A binder for this site on the WYL domain-containing protein from Acinetobacter has to reconcile two kinds of chemistry. The surface, formed mostly by helices and loops, mixes charged and polar side chains with aromatic and aliphatic ones. Covering the nonpolar groups is generally favorable, but each polar group buried along with them gives up water and needs a new partner.

The target sequence is: MNLRIGLVRKKKEIVLSVQHQAAEHFEQRQLFSEQKIMKKNDDGSLIISSRIAHQDQIKSLIRFWIPHVKVISPIELQQSVESDLKSYLEI

The starting binder is an antibody Fv with these heavy-chain and light-chain sequences: VH: EVQLVQSGAEVKKPGESLKISCQAFGYTSKAQDIEWIRQMPGQGLEWIGLIPVNLGLANYNENFKGQATLSADKSSSTAYLQWSSLKASDTAMYFCARVNTKKKQQNALEYWGQGTMVTVSS VL: DVVMTQTPLSLPVTPGEPASISCTSGQSLLDSDGNNQLHWYLQKPGQSPKLLIYKASNRASGVPDRFSGSGSGTDFTLKISRVEAEDVGVYFCSQGLEFPLTFGQGTKLEIK

This is the structural model for those sequences.
């Protein structure tokens, strides 16, 4: 478990896919913390990485970009996002 | 050359709403992120949020959620800032701005609108 | 939010003399490519802010070479080698690493 607020916190790497409709935004500027473009696919989509200290922050950012952004790794983060969406839709 | 042109100054009463515009000219990119910044009289700069005009998805500073609403009209390359239920303390200059899309992977605001002065008084 | 702190807040300067403004951040501004996401703006009286320096040390287009930026991580400096009357205004540092974007309080440079 990572150190909490008030101490130096080790950042975690996440890997995201970005649909081609949003790709240019991510190519033009850093939208996720420590964003790195890992690959641009033939269909214009991107694979990007980000490093972030707080999982709650990253889930909020991912939600802003739905449906254009999905988590590739860690799979548990994507599953968490999907679970939240399923819970919302079953209201 | 990229230019951002804002709507004119507004005088409002407390409780009224605000909608100001920022129209972008001279860009060639589909990605048209417009950011909004507030400057209260004699004070510093506060980032309100950003909106990718082509996607319509807004990202807000937590301090302004529930007050500010960002929207866009893609066909006219125009972004809007709406402010619900104005207070006298919302008297400020409101700027739109954007990054230079040719200088990738940075959030430096190279282009700024001329500002819209909003005065909220009884 | 990343806190940005500027010193001094008021900077009276004699024309022709150097000036220096300090900016510190509450966390490192180095990104994964090794760039410092720290930017400087000048707001002249009655005008919109204008970008002076981006990524700590790169002058924006049209900025005279008397302006230079330095620093890395959390500590940054803007220097003006010889202040001119046209340099009057408020200088802001800003971080571009994380949203919300945040600014220092501003340093008002004026001719004494």
């Amino acid at each position: 478990m990572n150190l909490r607020i008030g101490l130096v916190r080790k950042k975690k790497e996440i890997v995201l896919s970005v649909q081609h409709q949003a790709a240019e935004h991510f190519e033009q500027r850093q939208l996720f913390s420590e964003q790195k473009i890992m690959k641009k696919n033939d269909d214009g989509s991107l694979i990007i990485s980000s490093r972030i200290a707080h999982q709650d922050q990253i889930k909020s950012l991912i939600r802003f970009w739905i449906p254009h952004v999905k988590v590739i790794s860690p799979i548990e983060l994507q599953q968490s996002v999907e679970s939240d969406l399923k819970s919302y839709l079953e209201i | 050359e990229v230019q951002l042109v804002q709507s004119g100054a507004e005088v409002k009463k407390p409780g009224e709403s605000l909608k100001i515009s920022c129209q972008a000219f001279g860009y060639t990119s589909k990605a048209q992120d417009i950011e909004w910044i507030r400057q209260m009289p004699g004070q510093g700069l506060e980032w309100i949020g950003l909106i990718p005009v082509n996607l319509g998805l807004a990202n807000y500073n937590e301090n302004f959620k529930g007050q500010a609403t960002l929207s866009a009209d893609k066909s006219s390359s125009t972004a809007y800032l709406q402010w619900s239920s104005l207070k006298a303390s919302d008297t400020a200059m409101y700027f739109c701005a954007r990054v230079n899309t040719k200088k990738k992977q940075q959030n430096a605001l190279e282009y700024w609108g001329q500002g819209t002065m909003v005065t909220v008084s009884s | 939010d990343v806190v940005m702190t500027q010193t001094p807040l008021s900077l009276p300067v004699t024309p022709g003399e150097p000036a220096s403004i300090s900016c510190t951040s509450g966390q490192s501004l180095l990104d994964s490519d090794g760039n410092n996401q720290l930017h400087w703006y000048l707001q002249k009286p009655g005008q919109s802010p204008k970008l002076l320096i981006y990524k700590a040390s790169n002058r924006a287009s049209g900025v005279p070479d008397r302006f230079s930026g330095s620093g890395s991580g959390t500590d940054f400096t803007l220097k003006i080698s010889r202040v001119e009357a046209e340099d009057v205004g408020v200088y802001f540092c800003s971080q571009g690493l994380e949203f919300p974007l945040t600014f220092g309080q501003g340093t008002k440079l004026e001719i004494k």

Every structure and outcome here reflects a prediction model's view of the interface, and none is a laboratory result. Residues are numbered sequentially along each chain, not by an antibody scheme. Each variant is built on the best design so far, the incumbent, and compared with it. The first incumbent is the starting design, which the model cannot place on the target with confidence.

## Variant 1: position 55 in CDR-H2

Heavy-chain L55Y lowers the predicted affinity. The replacement trades a branched aliphatic side chain for a larger aromatic ring with a hydroxyl group. Neither version has a dependable binding geometry, so there are no contacts to explain the decline. Leucine stays.

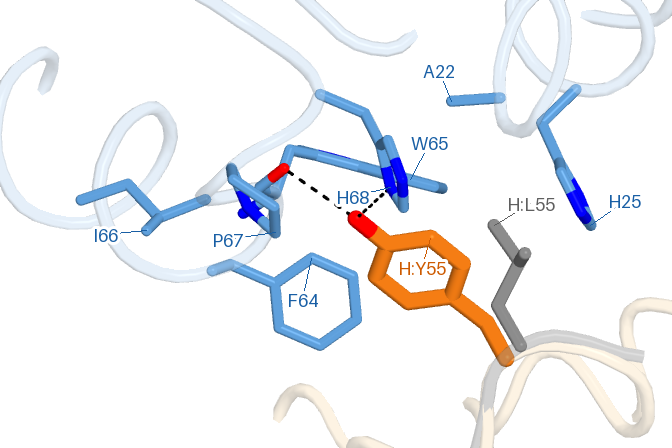
Heavy-chain L55Y is shown with target residues including H25, W65 and H68, with the old side chain in gray, the new one in orange and the target's residues in blue. The close-ups each come from a single predicted structure, whose polar contacts are dashed; only those that persist from model to model count as bonds in the text.

## Variant 2: position 99 in CDR-H3

For heavy-chain V99I, predicted binding to the target is higher. Where the valine design had no settled placement, this one does, and the isoleucine lies against target R29.

Arginine is charged at its tip, but its stem is a run of methylene groups that a hydrocarbon side chain can cover. Isoleucine is one carbon larger than valine, and that extra reach plausibly lets it support R29. In this pose, heavy-chain D33 and E35 also form salt bridges with the same arginine. V99I is carried forward.

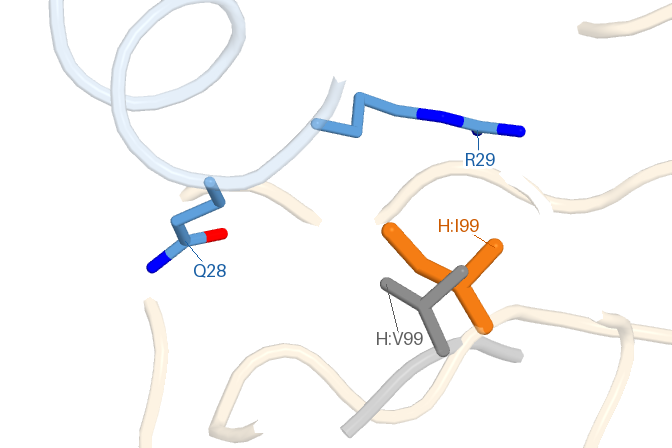
Heavy-chain V99I is shown with target Q28 and R29.

## Variant 3: position 31 in CDR-H1

Heavy-chain A31K appears to impair predicted binding. In the incumbent, the alanine sits against E24 and H25 on a target helix. With lysine, the complex can no longer be modelled reliably.

A positive charge near E24 might look attractive on paper. However, an alanine that already touches the helix suggests a close approach, with little room for a long, flexible side chain. That reading rests on the old contacts alone. Alanine is retained.

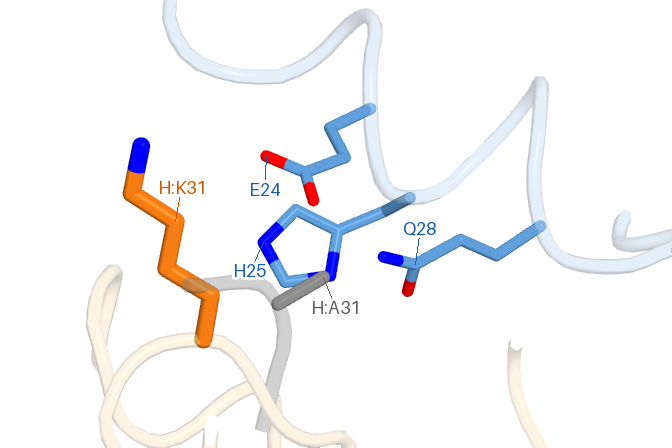
Heavy-chain A31K is shown with target E24, H25 and Q28.

## Variant 4: positions 35 and 107 in CDR-H1 and CDR-H3

With heavy-chain E35T + N107R, predicted affinity falls sharply. Both original residues engage target R29: E35 through a salt bridge and N107 through a hydrogen bond. N107 also hydrogen bonds to the backbone of target Q30. The variant has no trustworthy pose.

Threonine is shorter than glutamate and uncharged, while the new arginine brings a positive charge to a position that faced another arginine. Together they probably make the binder much less hospitable to R29, although their separate shares are unknown. Neither is kept.

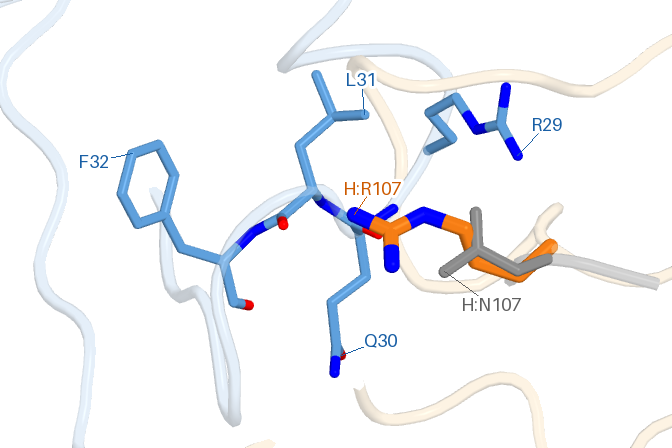
Heavy-chain N107R is shown with target R29, Q30, L31 and F32, with the variant laid onto the earlier design's pose.

## Variant 5: CDR-H1 and CDR-L1

For heavy-chain D33Y + light-chain L30E, predicted binding is much lower. In the incumbent, heavy-chain D33 links two target residues, with a hydrogen bond to H25 and a salt bridge to R29. Light-chain L30 only grazes target E34. After the replacements, the model finds no convincing placement.

Tyrosine removes the charge that paired with R29 and adds considerable bulk, while the new glutamate may be repelled by E34. The aspartate's larger role makes its loss the likelier cause, but this pair cannot establish that. Both replacements are dropped.

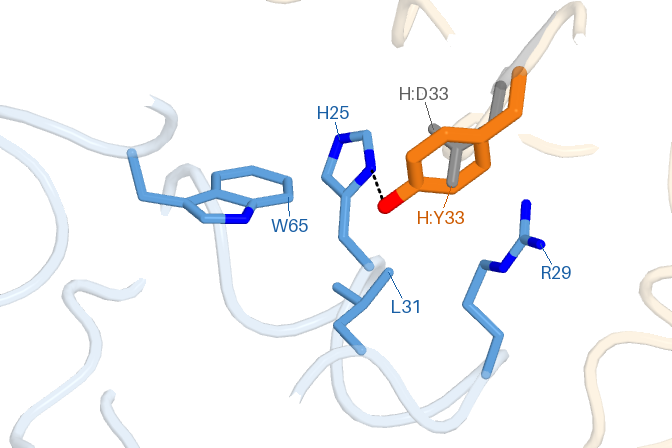
Heavy-chain D33Y is shown with target H25, R29, L31 and W65.

## Variant 6: position 98 in CDR-L3

Light-chain E98Q appears to have little effect on predicted binding. The glutamate rests against S33 in a target loop and hydrogen bonds to it, whereas the similarly sized, neutral glutamine makes only marginal contact.

This hydrogen bond seems to be worth little, perhaps because water can satisfy both partners about as well. A contact can be present in a model without doing much to hold the complex together. The incumbent keeps E98.

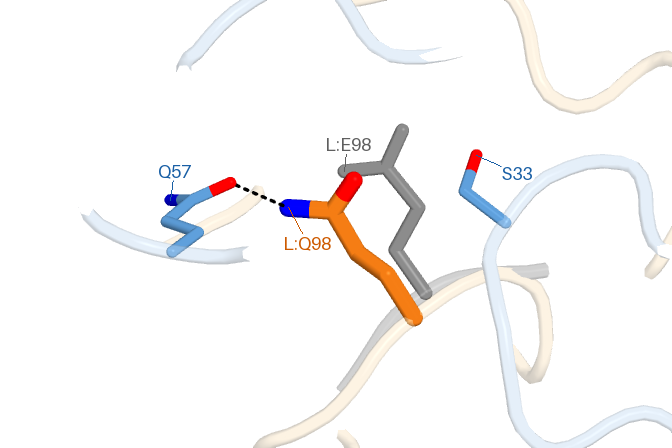
Light-chain E98Q is shown with target S33 and Q57.

## Variant 7: CDR-H2 and CDR-L3

Heavy-chain N54D + light-chain F99L raises predicted affinity by a large margin. Heavy-chain position 54 hydrogen bonds to target H25 both before and after. Light-chain F99 packed against target L31, which the smaller leucine scarcely reaches.

The contacts also shift elsewhere. Heavy-chain N59 gains a hydrogen bond to target W65 and heavy-chain Y60 meets target F64, while heavy-chain P52 and L57 lose their packing on F64.

A carboxylate may be a stronger partner for histidine than an amide, especially if the histidine is protonated. Removing the phenyl ring may also let the Fv settle differently against the aromatic patch. Neither replacement is tested alone, so the credit belongs to the pair, and both enter the incumbent.

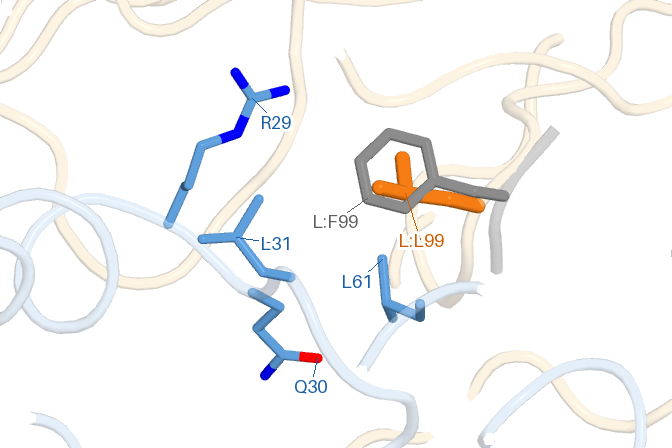
Light-chain F99L is shown with target R29, Q30, L31 and L61.

## Variant 8: position 59 in CDR-H2

For heavy-chain N59V, predicted binding to the target is higher. The asparagine lay against target F64 and W65 and hydrogen bonded to W65. Valine gives up that bond but keeps contact with both rings. Elsewhere, heavy-chain L55 gains packing on target Q21 and H25, and heavy-chain E62 gains a hydrogen bond to target S60, while heavy-chain L57 loses contact with W65.

The likely lesson is that this patch suits a compact nonpolar side chain. An amide is costly to strip of water, and its hydrogen bond may not have repaid that cost. N59V is carried forward.

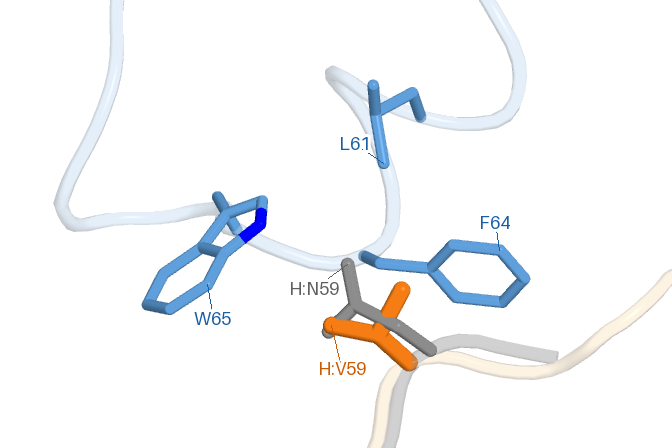
Heavy-chain N59V is shown with target L61, F64 and W65.

## Variant 9: position 30 in CDR-L1

Light-chain L30Q appears to leave predicted binding about where it was. Leucine and glutamine both just brush target E34. The position seems to lie at the rim of the interface, where a neutral polar side chain serves about as well as a nonpolar one. This tolerance fits the suspicion that heavy-chain D33Y drove the loss in variant 5, though glutamine does not test the effect of a negative charge. Leucine remains.

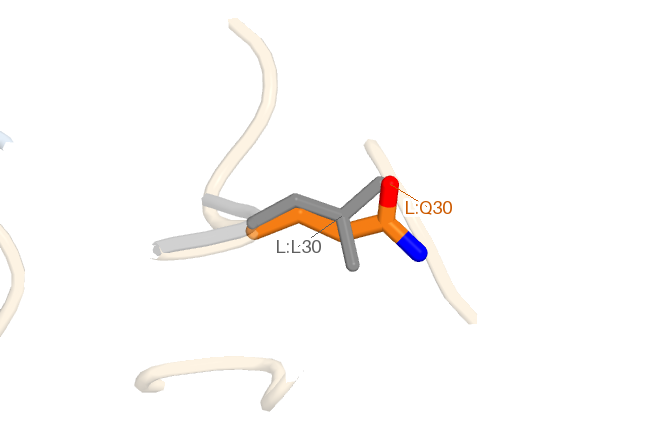
Light-chain L30Q is shown, with no target residue close enough to be drawn.

## Variant 10: CDR-H3 and CDR-L1

With heavy-chain T101F + light-chain S32N, predicted affinity goes down. The phenylalanine contacts target Q28, as the threonine did, so the larger ring finds no new partner. On the light chain, S32 hydrogen bonded to the backbone of target Q35. The asparagine bonds to the backbone of E34 instead and leans on that residue. Light-chain L99 also loses contact with target L31.

The added bulk may nudge the loops out of a better fit, but the contacts do not show which replacement is responsible. Neither is adopted.

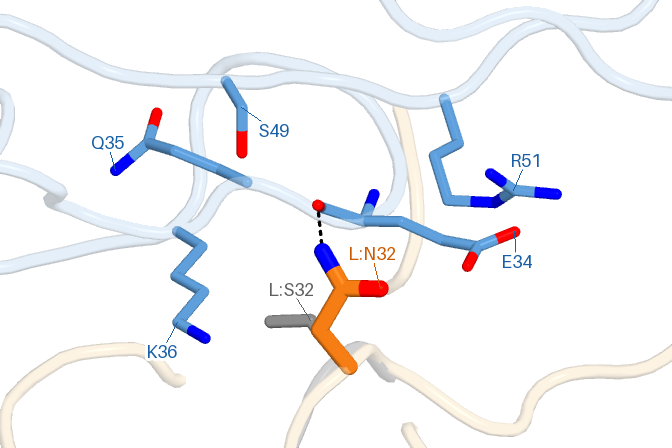
Light-chain S32N is shown with target residues including E34, Q35 and K36.

## Variant 11: positions 33 and 52 in CDR-H1 and CDR-H2

For heavy-chain D33E + P52Q, predicted binding is lower. Glutamate preserves the hydrogen bond to target H25 and the salt bridge to R29, and adds packing on H25. Glutamine touches H25 and W65, as proline did. Elsewhere on the heavy chain, the A31 backbone gains a hydrogen bond to target Q28 and L57 regains W65, while L55 loses H68.

These contacts do not account for the decline. The longer acid may fit less comfortably, or losing proline may loosen CDR-H2 while placing a polar group against tryptophan. The incumbent keeps D33 and P52.

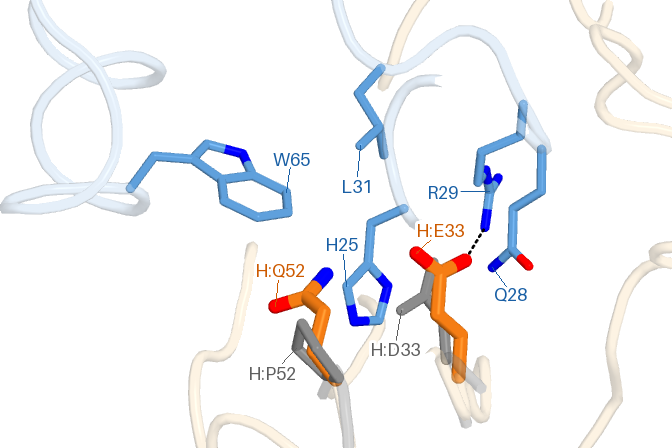
Heavy-chain D33E + P52Q is shown with target H25, Q28, R29, L31 and W65.

## Variant 12: position 33 in CDR-H1

Heavy-chain D33F appears to impair predicted binding severely. The aspartate's hydrogen bond to target H25 and salt bridge to R29 give way to a complex that the model cannot position with confidence.

Here the position is tested on its own. Phenylalanine has neither the charge nor the oxygen atoms to replace those interactions, and it needs more room. The milder decline with the glutamate-containing pair is consistent with a need for an acid here. Aspartate stays.

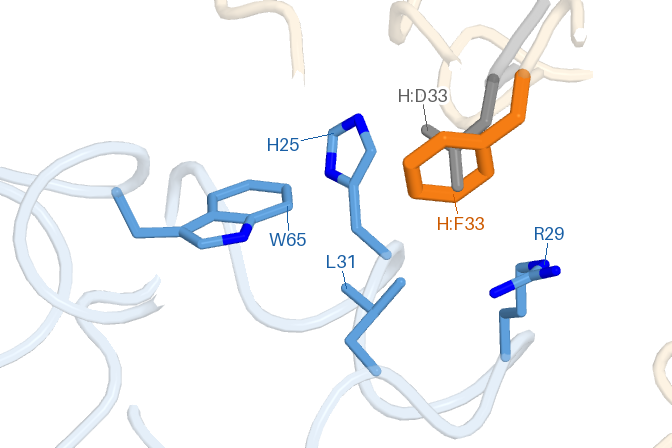
Heavy-chain D33F is shown with target H25, R29, L31 and W65.

## Variant 13: position 57 in CDR-H2

Heavy-chain L57I moves predicted affinity up. The leucine only skimmed target F64, I66, P67 and H68, whereas isoleucine packs against W65 and H68.

The two side chains are isomers, so the gain is probably a matter of shape. Isoleucine branches closer to the backbone, which seems to put its bulk where the target's rings can meet it. L57I joins the incumbent.

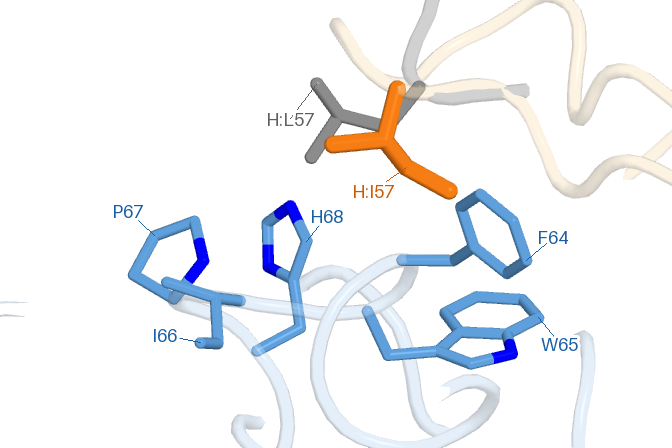
Heavy-chain L57I is shown with target F64, W65, I66, P67 and H68.

## Variant 14: positions 33 and 100 in CDR-H1 and CDR-H3

For heavy-chain D33F + N100D, predicted binding is far lower. This time the phenylalanine can be placed, and it lies against target H25, Q28, R29 and L31. The aspartate's hydrogen bond and salt bridge are gone, however. Heavy-chain P52 also loses target W65, and heavy-chain L55 loses Q21 and H68.

Position 100 makes no consistent target contact as either asparagine or aspartate, so the new acid does not stand in for the old one. Broad contact by a ring seems a poor substitute for a well-placed charge. The pair is set aside.

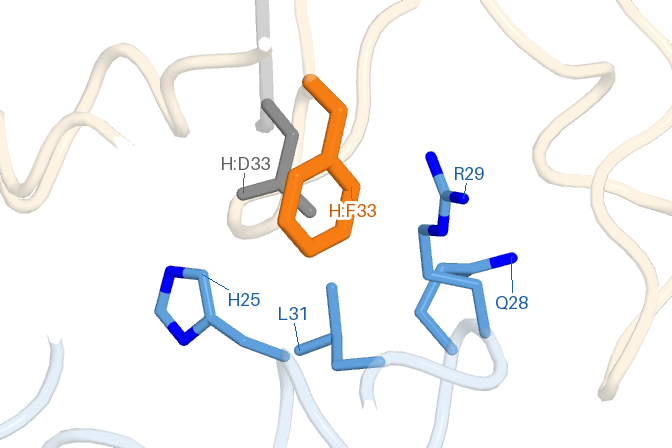
Heavy-chain D33F is shown with target H25, Q28, R29 and L31.

## Variant 15: position 99 in CDR-H3

Heavy-chain I99A appears to weaken predicted binding. Isoleucine rests on target R29, while alanine has no persistent contact with the target. A new hydrogen bond from heavy-chain Q105 to target Q35 does not make up the difference.

Both valine and alanine have now fared worse than isoleucine, which suggests that this position needs enough nonpolar reach to meet the arginine. I99 is retained.

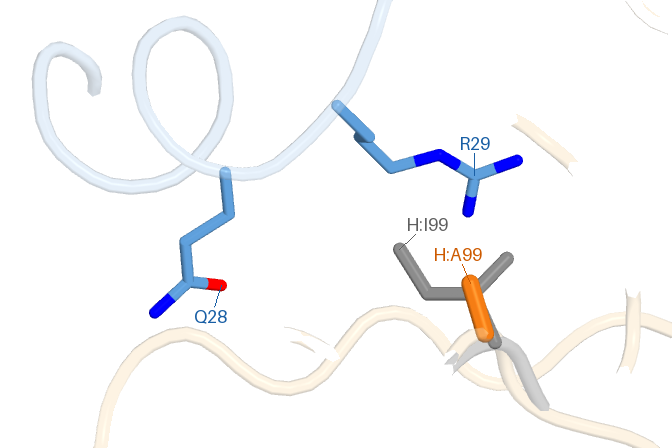
Heavy-chain I99A is shown with target Q28 and R29.

## Variant 16: CDR-H1 and CDR-L1

With heavy-chain D33F + light-chain Q37L, predicted affinity drops steeply. The phenylalanine touches target H25, R29 and L31 without replacing the aspartate's polar bonds. Light-chain position 37 is barely within reach of target Q30 as either residue.

Light-chain D31 gains packing on target E34, and light-chain S32 gains hydrogen bonds to it. Meanwhile, heavy-chain P52 and L55 lose the same contacts as in variant 14, hinting that the ring displaces CDR-H2. Gains at the rim evidently do not compensate, and neither replacement is kept.

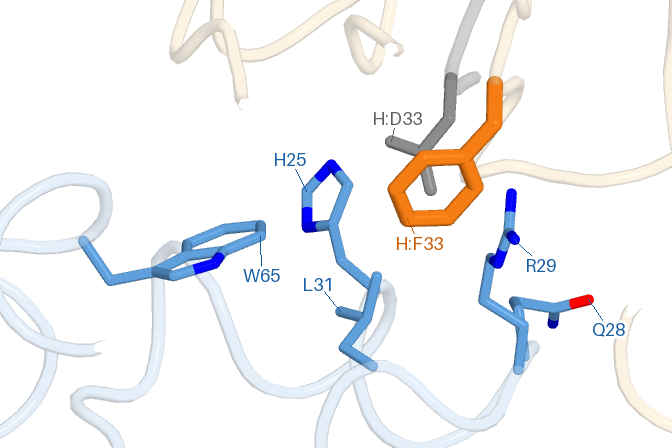
Heavy-chain D33F is shown with target H25, Q28, R29, L31 and W65.

## Variant 17: position 33 in CDR-H1

For heavy-chain D33F alone, now on the incumbent carrying I57, predicted binding is much lower. The aspartate hydrogen bonded to target H25 and both packed against and paired with R29. With phenylalanine, no reliable pose emerges.

This replacement is therefore enough to produce a loss like those in variants 14 and 16. The improved CDR-H2 packing does not appear to make the acid dispensable, and D33 stays.

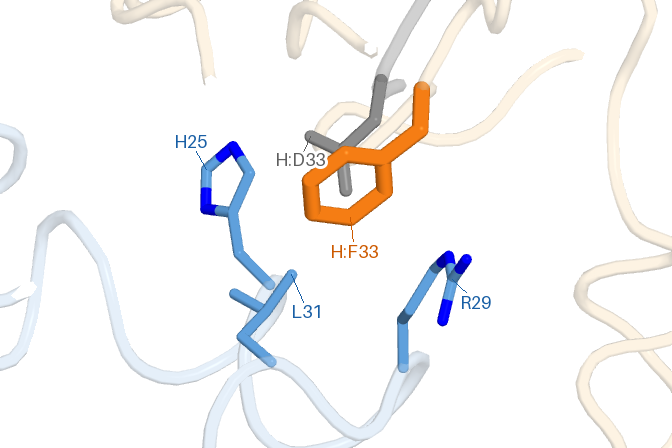
Heavy-chain D33F is shown with target H25, R29 and L31.

## The resulting design

The best design is variant 13, which carries heavy-chain N54D + L57I + N59V + V99I and light-chain F99L. Its predicted binding is far better than that of the starting design, and its interface is modelled with confidence.

Its sequences are: VH: EVQLVQSGAEVKKPGESLKISCQAFGYTSKAQDIEWIRQMPGQGLEWIGLIPVDLGIAVYNENFKGQATLSADKSSSTAYLQWSSLKASDTAMYFCARINTKKKQQNALEYWGQGTMVTVSS VL: DVVMTQTPLSLPVTPGEPASISCTSGQSLLDSDGNNQLHWYLQKPGQSPKLLIYKASNRASGVPDRFSGSGSGTDFTLKISRVEAEDVGVYFCSQGLELPLTFGQGTKLEIK

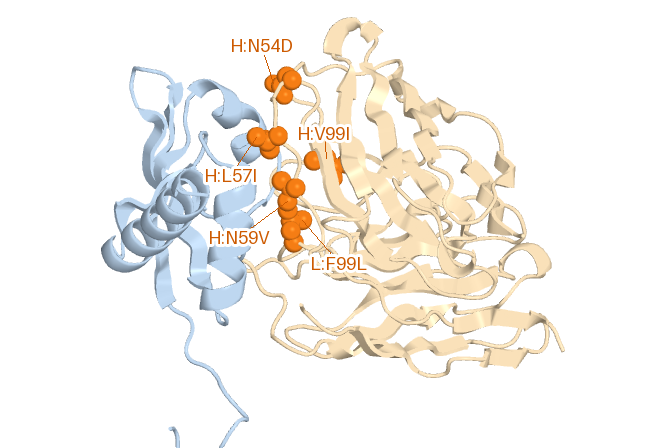
The whole final complex is shown with the target in pale blue, the binder in pale orange and the side chains that differ from the start as orange spheres.

## What this target wants

The predictions favor a binder organized around target R29 and H25. Heavy-chain D33 engages both and is the best-supported requirement. Heavy-chain E35 and N107 add a salt bridge and a hydrogen bond to R29, though they are tested only together, and heavy-chain I99 supplies nonpolar support. Heavy-chain D54 is a further partner for H25, with its benefit seen only alongside light-chain L99.

At target F64, W65 and H68, the predictions favor branched aliphatic side chains, specifically heavy-chain V59 and I57, with P52 and L55 extending the packing toward H25. Heavy-chain position 31 does better with alanine than with lysine. Light-chain positions 30 and 98 both tolerate glutamine and seem to carry less of the interface.

The changes to avoid are an aromatic ring at heavy-chain position 33, a smaller side chain at heavy-chain position 99, and trading the polar partners of R29 for uncharged or positive ones. Extra bulk is no reliable route to better predicted binding. The models favor matched charges around the arginine and closely fitted hydrocarbon against the aromatic patch.